A histidine on a loop of the target, a PhzF family phenazine biosynthesis protein from the Terrabacteria group, meets all three binding loops (CDRs) of the starting nanobody. Every structure and outcome here is computed, and none is measured in an experiment.

Target sequence: MTDIRVYHVDAFTTEKFGGNAAGVVLGGEFLTEDDMQSIAKELNLPESVFLLPAHDKKADYRVKYFTPTEEVNFCGHATVGLTWLLATELGLAKERSGVVLETKIGHVPVEWHEEKRQGR

Starting nanobody: QVQLVESGGGSVQAGGSLRLSCAASGTTDSILSLGWFRQAPGKEREGVAALVVYNGDTYYADSVKGRFTVSLDNAKNTVYLQMNSLKPEDTALYYCAAEAADEDSDNPYSTTEYWGQGTQVTVSA

The predicted pose of the binder on its target:
């Protein structure tokens, strides 16, 4: 059985507001599109983002976005949630300021300067 | 259009080894990743190993790490699965799969999946 890690991330909360929740799913290299759609349906969050290996050297990762009913080409708040997870849980903020994501709308650079904790 | 043909399946006793092959043909330059999946009777299909073409990175399910090795021969457009230390739990129909650029889509970043017909691996206790 392939290990799939699923995170429920509040993508826009900073202070006094609840943000929009997003599903962030790691270990997607063995998921078909039907698998991803089924997971998104079960999570029943506004959007879920799935992390995949990149298909070219211009990107660090590939991502796909799903609502509970369909794939969408891009979702900003799910991307924010993923970016937070990469920076913190995967520790990438210790070594770099961002990543390039391969998406259905092309290569999208993302950075976490607004979300970092350094010297503050 | 990609066609995938698996070979190398068979029967082996526990502790033995087998090597599966998957020959790709057609528009093979559109292939972005190749992998192996398996399905045992009464179970859902599961991923076993995958390889990304541009850099050769490999990925393995936890249940096979250290026992199975995926590799690619670019000159022959053939992906292999070397299976060592086989267990009865590895008994399944093994499928080769590829993800390739979707030639029929207006979106240049779209991909589609191709599947082989499968090759049986049976591991006796």
């Amino acid at each position: 059985m392939t290990d799939i890690r699923v995170y429920h991330v509040d993508a826009f909360t900073t202070e006094k507001f609840g943000g929009n929740a997003a599903g962030v799913v790691l270990g997607g290299e063995f998921l078909t599109e039907d698998d991803m759609q089924s997971i998104a349906k079960e999570l029943n969050l506004p959007e879920s983002v799935f992390l995949l290996p990149a298909h070219d050297k211009k990107a660090d990762y590939r991502v796909k976005y799903f609502t509970p009913t369909e794939e969408v080409n891009f979702c900003g708040h799910a991307t924010v949630g993923l970016t937070w997870l990469l920076a913190t849980e995967l520790g990438l903020a210790k070594e770099r300021s961002g990543v390039v994501l391969e998406t259905k709308i092309g290569h999208v650079p993302v950075e976490w300067h607004e979300e970092k904790r350094q010297g503050r | 259009q990609v066609q995938l043909v698996e070979s190398g399946g068979g029967s082996v006793q526990a502790g033995g080894s087998l090597r599966l092959s998957c020959a790709a043909s057609g528009t093979t330059d559109s292939i972005l990743s190749l992998g192996w999946f398996r399905q045992a009777p009464g179970k859902e299909r599961e991923g076993v190993a995958a390889l990304v073409v541009y850099n050769g990175d490999t990925y393995y399910a936890d249940s096979v790490k250290g026992r199975f090795t995926v590799s690619l021969d670019n000159a022959k457009n053939t992906v292999y699965l070397q299976m060592n230390s086989l267990k009865p739990e590895d008994t399944a129909l093994y499928y080769c799969a590829a993800e390739a650029a979707d030639e029929d889509s207006d979106n240049p970043y779209s991909t589609t999946e191709y599947w082989g017909q499968g090759t049986q691996v049976t591991v006796s206790a």

Numbering is sequential along each chain, not by an antibody scheme, and residues are the nanobody's unless marked as the target's. Each candidate is made from the reference, the best design so far, and compared with it.

## Candidate 1: CDR1 and CDR2

Does predicted binding survive Ser33→Thr + Tyr54→Asn intact? Yes, it is about the same, and the starting design stays the reference. Position 33 grazes target His55 either way. Tyr54 lies against target His55, Asp56 and Lys57, whereas asparagine hydrogen-bonds to that histidine's backbone. New packing by Val52 and Asn55 may offset the missing ring.

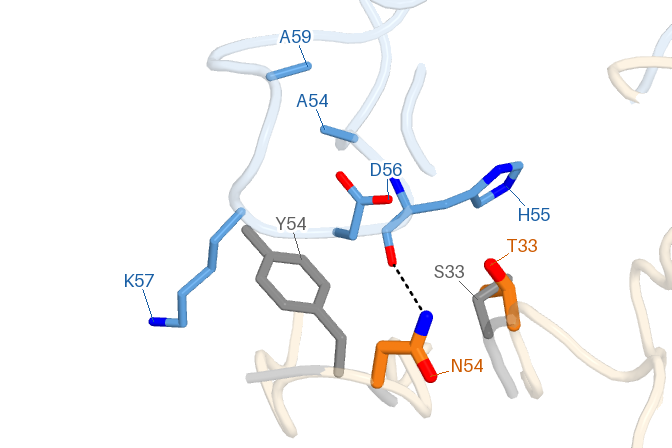
Tyr54→Asn and Ser33→Thr near target His55, Asp56 and Lys57, with old side chains gray, new ones orange and target residues blue. Dashes in these pictures mark polar contacts in a single prediction; only those that persist from model to model count as bonds in the text.

## Candidate 2: CDR2 and CDR3

Is Tyr59→Trp + Ser110→Arg + Glu113→Asp worth synthesizing for tighter binding? No, it is predicted to bind far worse. In the reference, Tyr59 rests on target Glu29 and Pro53, Ser110 skims target Lys104, and Glu113 meets target Thr32. The candidate cannot be placed reliably, so no new contacts explain the loss.

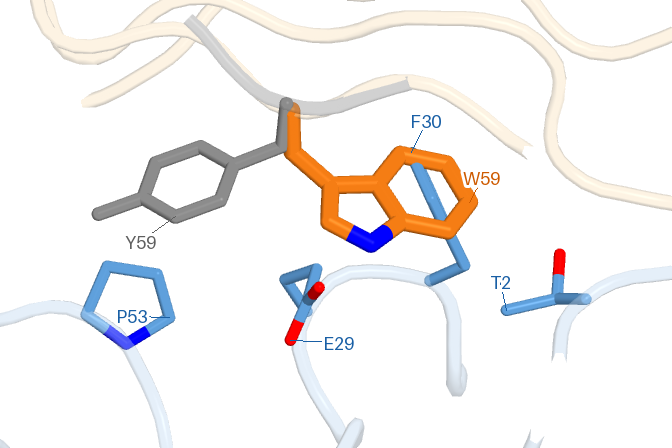
Tyr59→Trp overlaid on the reference pose, near target Glu29, Phe30 and Pro53.

## Candidate 3: A shorter acid

Is Glu99→Asp + Ser110→Thr predicted to be the better binder? No, it ranks far worse, with no dependable pose. In CDR3, Glu99 touches target His55 and forms a salt bridge with target Arg62, while Ser110 makes little contact. Aspartate keeps the charge but may be too short to reach.

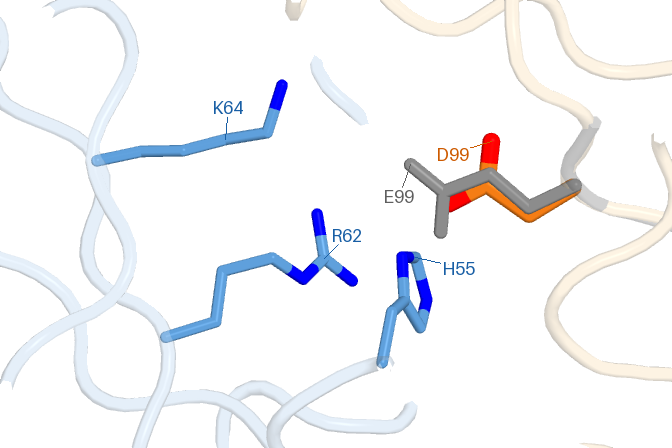
Glu99→Asp overlaid on the reference pose, near target His55, Arg62 and Lys64.

## Candidate 4: One aromatic out, another in

Does predicted binding hold up under Tyr54→Gly + Ser110→Lys + Thr112→Trp? Yes, and it improves greatly, making this the reference. Thr112 has no steady partner, but tryptophan lies against target Phe30 and hydrogen-bonds to the backbone of target Glu29. Position 110 moves from skimming target Lys104 to resting on target Glu33, while Gly54 gives up the tyrosine's packing.

The pose shifts, adding hydrogen bonds from Glu99, Tyr109 and Thr111 to target His55, Lys64 and Leu31 respectively, and breaking Arg45's salt bridge to target Asp35. The new aromatic contact plausibly helps, but the three mutations share the credit.

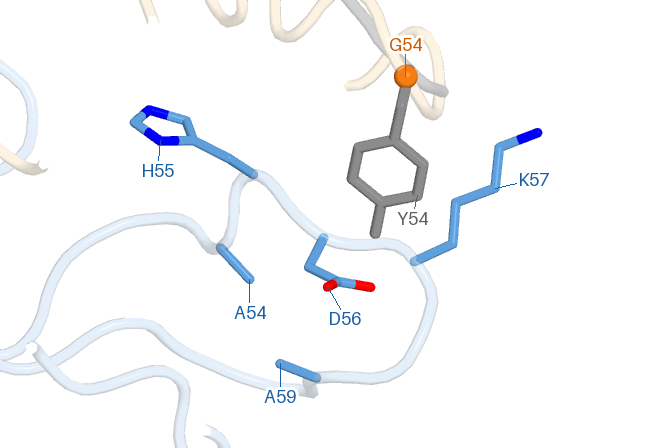
Tyr54→Gly beside target His55, Asp56 and Lys57.

## Candidate 5: Three polar CDR3 positions

Would Glu99→Leu + Asn107→Tyr + Thr111→Gln be worth making? No, predicted binding is far worse and the pose is uncertain. Leucine cannot form Glu99's salt bridge, and Asn107's hydrogen bond to target Glu71 is at risk. Thr111 nestles against target Met36 and Lys64 while bonding to the backbone of target Leu31 and Glu33, a fit that glutamine may be too long for.

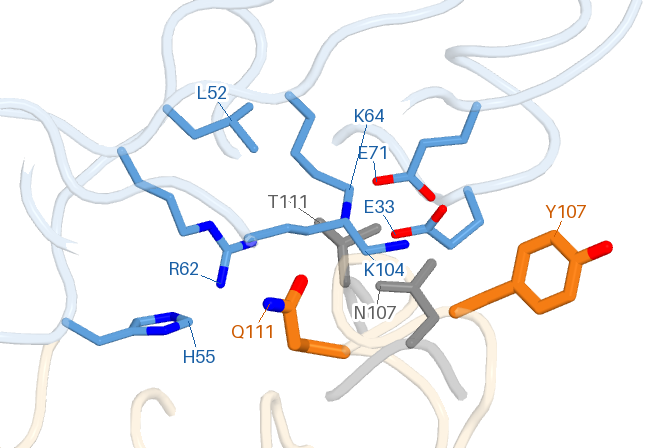
Thr111→Gln and Asn107→Tyr overlaid on the reference pose, near target Glu33, Lys64 and Glu71.

## Candidate 6: Proline and lysine in CDR3

Is Glu99→Pro + Thr111→Lys predicted to beat the reference? No, it fares far worse. The nanobody adopts a different pose, in which Pro99 has no steady contact to replace the bonds to target His55 and Arg62. Lys111 leaves the threonine's site for a salt bridge with target Asp60, which apparently cannot compensate.

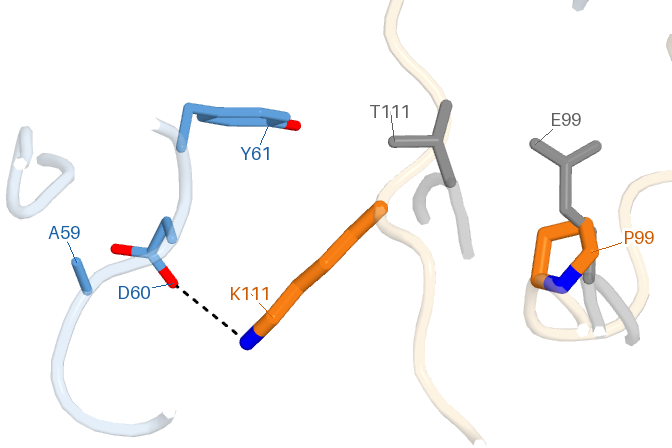
Thr111→Lys and Glu99→Pro near target Ala59, Asp60 and Tyr61, with the reference overlaid on the candidate's pose.

## Candidate 7: Two phenylalanines and an acid

Does modelled binding survive Asn107→Phe + Tyr109→Phe + Thr111→Asp? No, it weakens sharply, and no reliable pose emerges. Tyr109 bonds to target Lys64 through its backbone, which phenylalanine could also do. Likelier causes are the loss of Asn107's polar side chain and an acid at 111, beside the negative target Glu33.

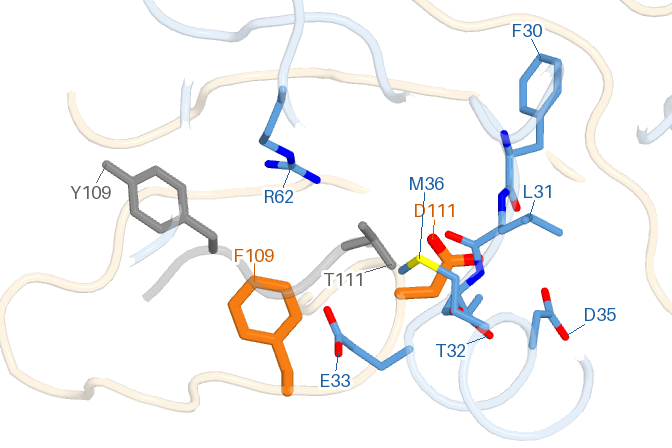
Thr111→Asp and Tyr109→Phe overlaid on the reference pose, near target Leu31, Glu33 and Met36.

## Candidate 8: Two CDR2 positions

Is Gly54→Ser + Tyr59→His worth synthesizing? No, it is expected to bind far worse. Position 54 loses its faint touch on target Lys57, and position 59 trades target Glu29 and Pro53 for target Thr2. The pose shifts, and Thr111 loses a backbone hydrogen bond to target Glu33, suggesting that Tyr59 helps seat the nanobody.

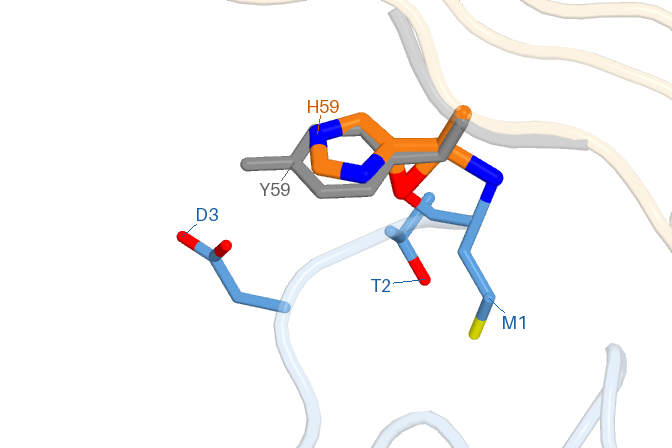
Tyr59→His near target Met1, Thr2 and Asp3, with the reference overlaid on the candidate's pose.

## Candidate 9: All three loops

Is Leu32→Asn + Ala50→Gly + Tyr109→Met the better predicted binder? No, it is far worse and has no trustworthy placement. Leu32, Ala50 and Tyr109 lean on target His55, Phe30 and Lys104 respectively. Thinning three nonpolar contacts at once may be the cause.

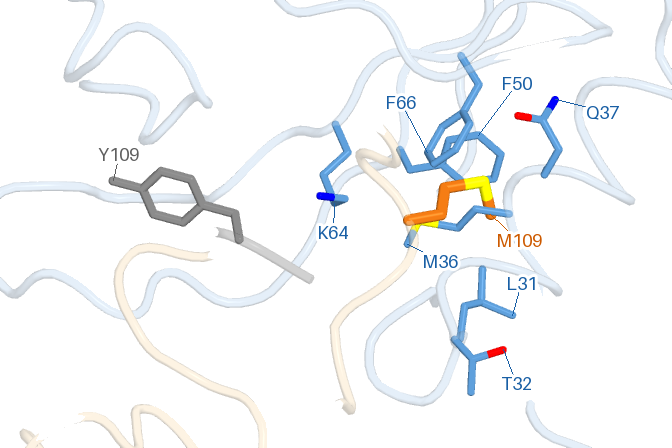
Tyr109→Met overlaid on the reference pose, with target Met36, Lys64 and Phe66.

## Candidate 10: Added bulk in CDR1 and CDR3

Does predicted binding come through Ser33→Val + Ala101→Tyr intact? Yes, and it improves, so this becomes the reference. Direct contacts do not explain why: position 33 still only brushes target His55, and position 101 has no steady partner before or after. The effect may be indirect, since Asn55 gains packing against target Asp56, Tyr109 against target His55, and Thr111 adds a hydrogen bond to target Glu33.

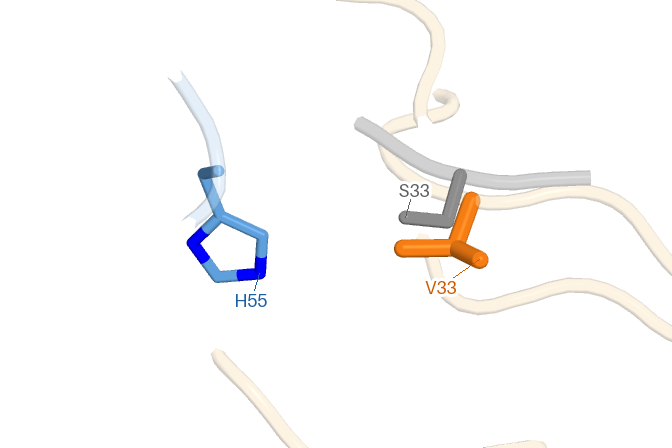
Ser33→Val beside target His55.

## Candidate 11: Adding a ring, removing an acid

Is Ala50→Tyr + Asp106→Ser worth making for a tighter grip? No, predicted binding is far worse. Tyr50 extends alanine's contact with target Phe30 to target Glu29 and Pro53, but Tyr59 loses that glutamate and Glu46 loses its hydrogen bond to target Met1. The ring may crowd its neighbours, though position 106 also loses a light touch on target Lys104.

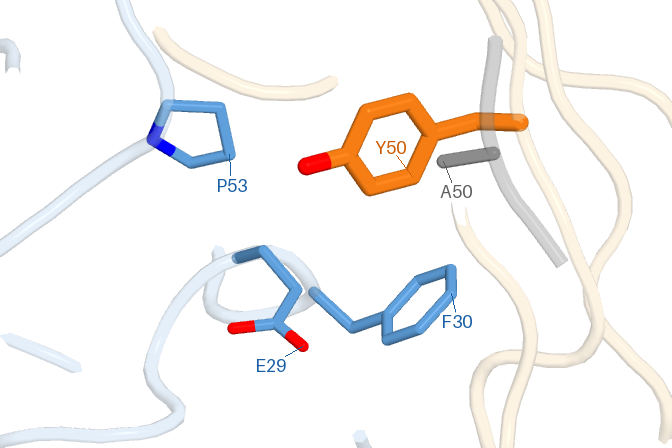
Ala50→Tyr beside target Glu29, Phe30 and Pro53.

## Candidate 12: Moving a tyrosine

Is Leu32→Tyr + Tyr109→Gly + Lys110→Arg predicted to bind better? No, far worse. Tyr32 stays on target His55 and adds a hydrogen bond to target Arg62, and Arg110 stays on target Glu33. Gly109 loses the histidine contact and switches its backbone bond from target Lys64 to target Arg62, while Asn107 loses its bonds to target Glu33 and Glu71. Glycine may loosen CDR3, or the bulkier Tyr32 may disturb it.

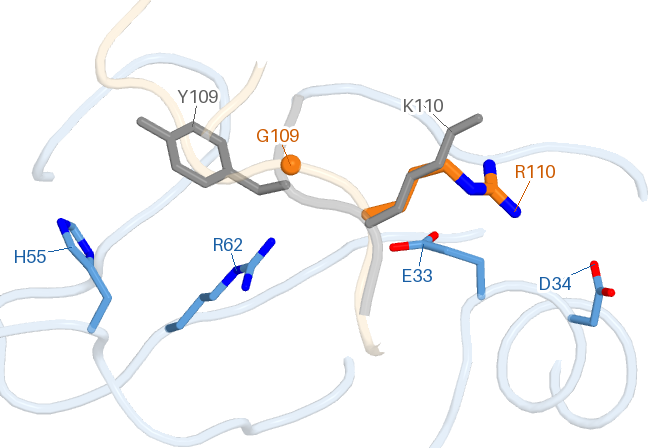
Tyr109→Gly and Lys110→Arg near target Glu33, His55 and Arg62.

## Candidate 13: A stiffer backbone

Does computed binding survive Gly54→Asn + Tyr109→Pro? Yes, it is about unchanged, and the reference stays. Asn54 meets target Asp56, where glycine only grazes target His55. Pro109 loses the tyrosine's packing but makes backbone bonds to target Arg62 and Lys64. Asn107 loses the same bonds as in the previous candidate, so neither they nor the Tyr109 ring seem essential.

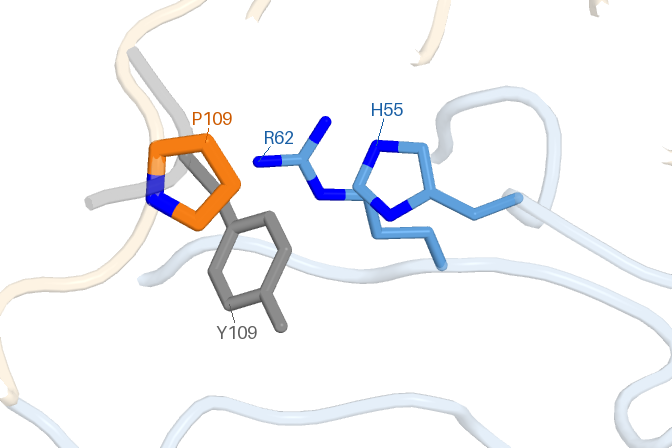
Tyr109→Pro beside target His55 and Arg62.

## Candidate 14: Branched side chains

Does Glu99→Thr + Thr111→Val merit synthesis? No, it is predicted to bind far worse, without a settled pose. Threonine lacks the charge and reach that Glu99 offers target Arg62. Valine matches Thr111's shape but lacks the hydroxyl for bonding around target Leu31 and Glu33. Either loss could be responsible.

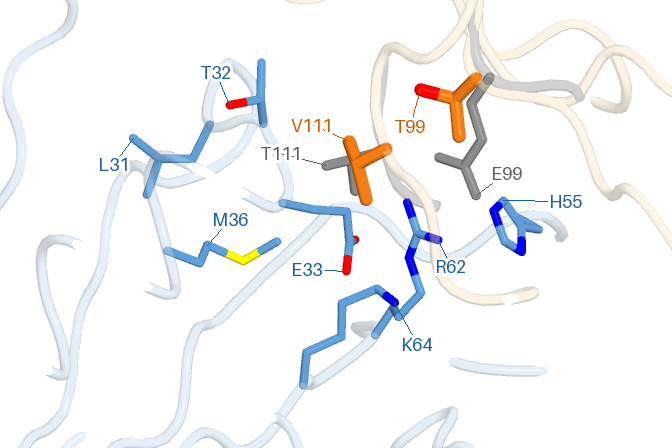
Thr111→Val and Glu99→Thr overlaid on the reference pose, near target Leu31, Glu33, His55 and Arg62.

## Candidate 15: Both ends of CDR3

Is Glu99→Ile + Thr111→Asn + Trp112→His predicted to be the stronger binder? No, it ranks far worse, and its position is unresolved. Isoleucine removes the charge facing target Arg62, asparagine reshapes the polar group beside target Glu33, and histidine offers less surface to target Phe30 and Thr32. All three may contribute.

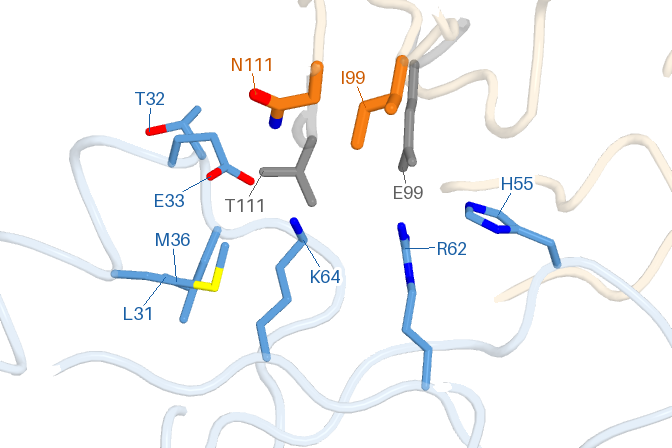
Thr111→Asn and Glu99→Ile overlaid on the reference pose, near target Glu33, His55 and Arg62.

## Candidate 16: A larger residue in each loop

Does predicted binding withstand Val33→Ile + Gly54→Glu + Thr111→Leu? No, it falls steeply, leaving no credible pose. Val33 and Gly54 hardly reach target His55, so suspicion falls on leucine, which is bulkier than Thr111 and lacks its hydroxyl. The other two mutations cannot be ruled out.

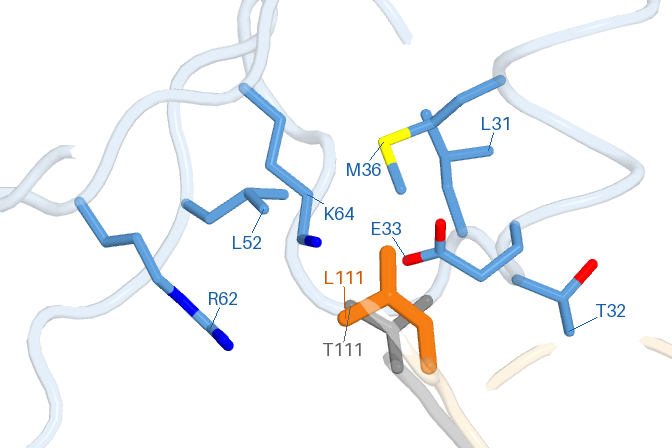
Thr111→Leu overlaid on the reference pose, near target Leu31, Glu33, Met36 and Lys64.

## What the predictions favor

The best design is candidate 10, carrying Ser33→Val + Tyr54→Gly + Ala101→Tyr + Ser110→Lys + Thr112→Trp. It ranks far above the start, and its predicted interface is moderately confident.

Final sequence: QVQLVESGGGSVQAGGSLRLSCAASGTTDSILVLGWFRQAPGKEREGVAALVVGNGDTYYADSVKGRFTVSLDNAKNTVYLQMNSLKPEDTALYYCAAEAYDEDSDNPYKTWEYWGQGTQVTVSA

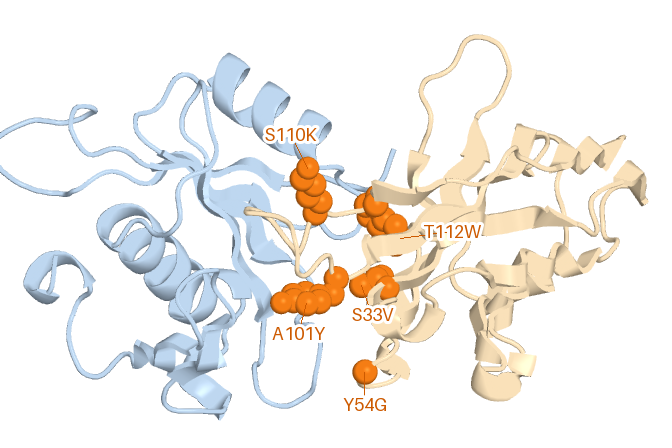
The final complex, with the target pale blue, the nanobody pale orange and side chains that differ from the start as orange spheres.

No mutation is tested alone, so each preference is an inference. The predictions most consistently favor a long acid, Glu99, facing target His55 and Arg62, and a small hydroxyl-bearing residue, Thr111, beside target Leu31 and Glu33. Every candidate replacing either ranks far worse. They also favor a large aromatic at 112 against target Phe30, with a small Ala50 on the same ring, Tyr59 on target Glu29 and Pro53, a nonpolar Leu32 on target His55, and Lys110 by target Glu33.

There is more freedom at 54, where glycine and asparagine both serve, and at 109, where proline can keep tyrosine's backbone bond to target Lys64. The predictions argue against shortening or neutralizing Glu99, enlarging Ala50, and giving position 111 bulk, charge or a purely nonpolar side chain.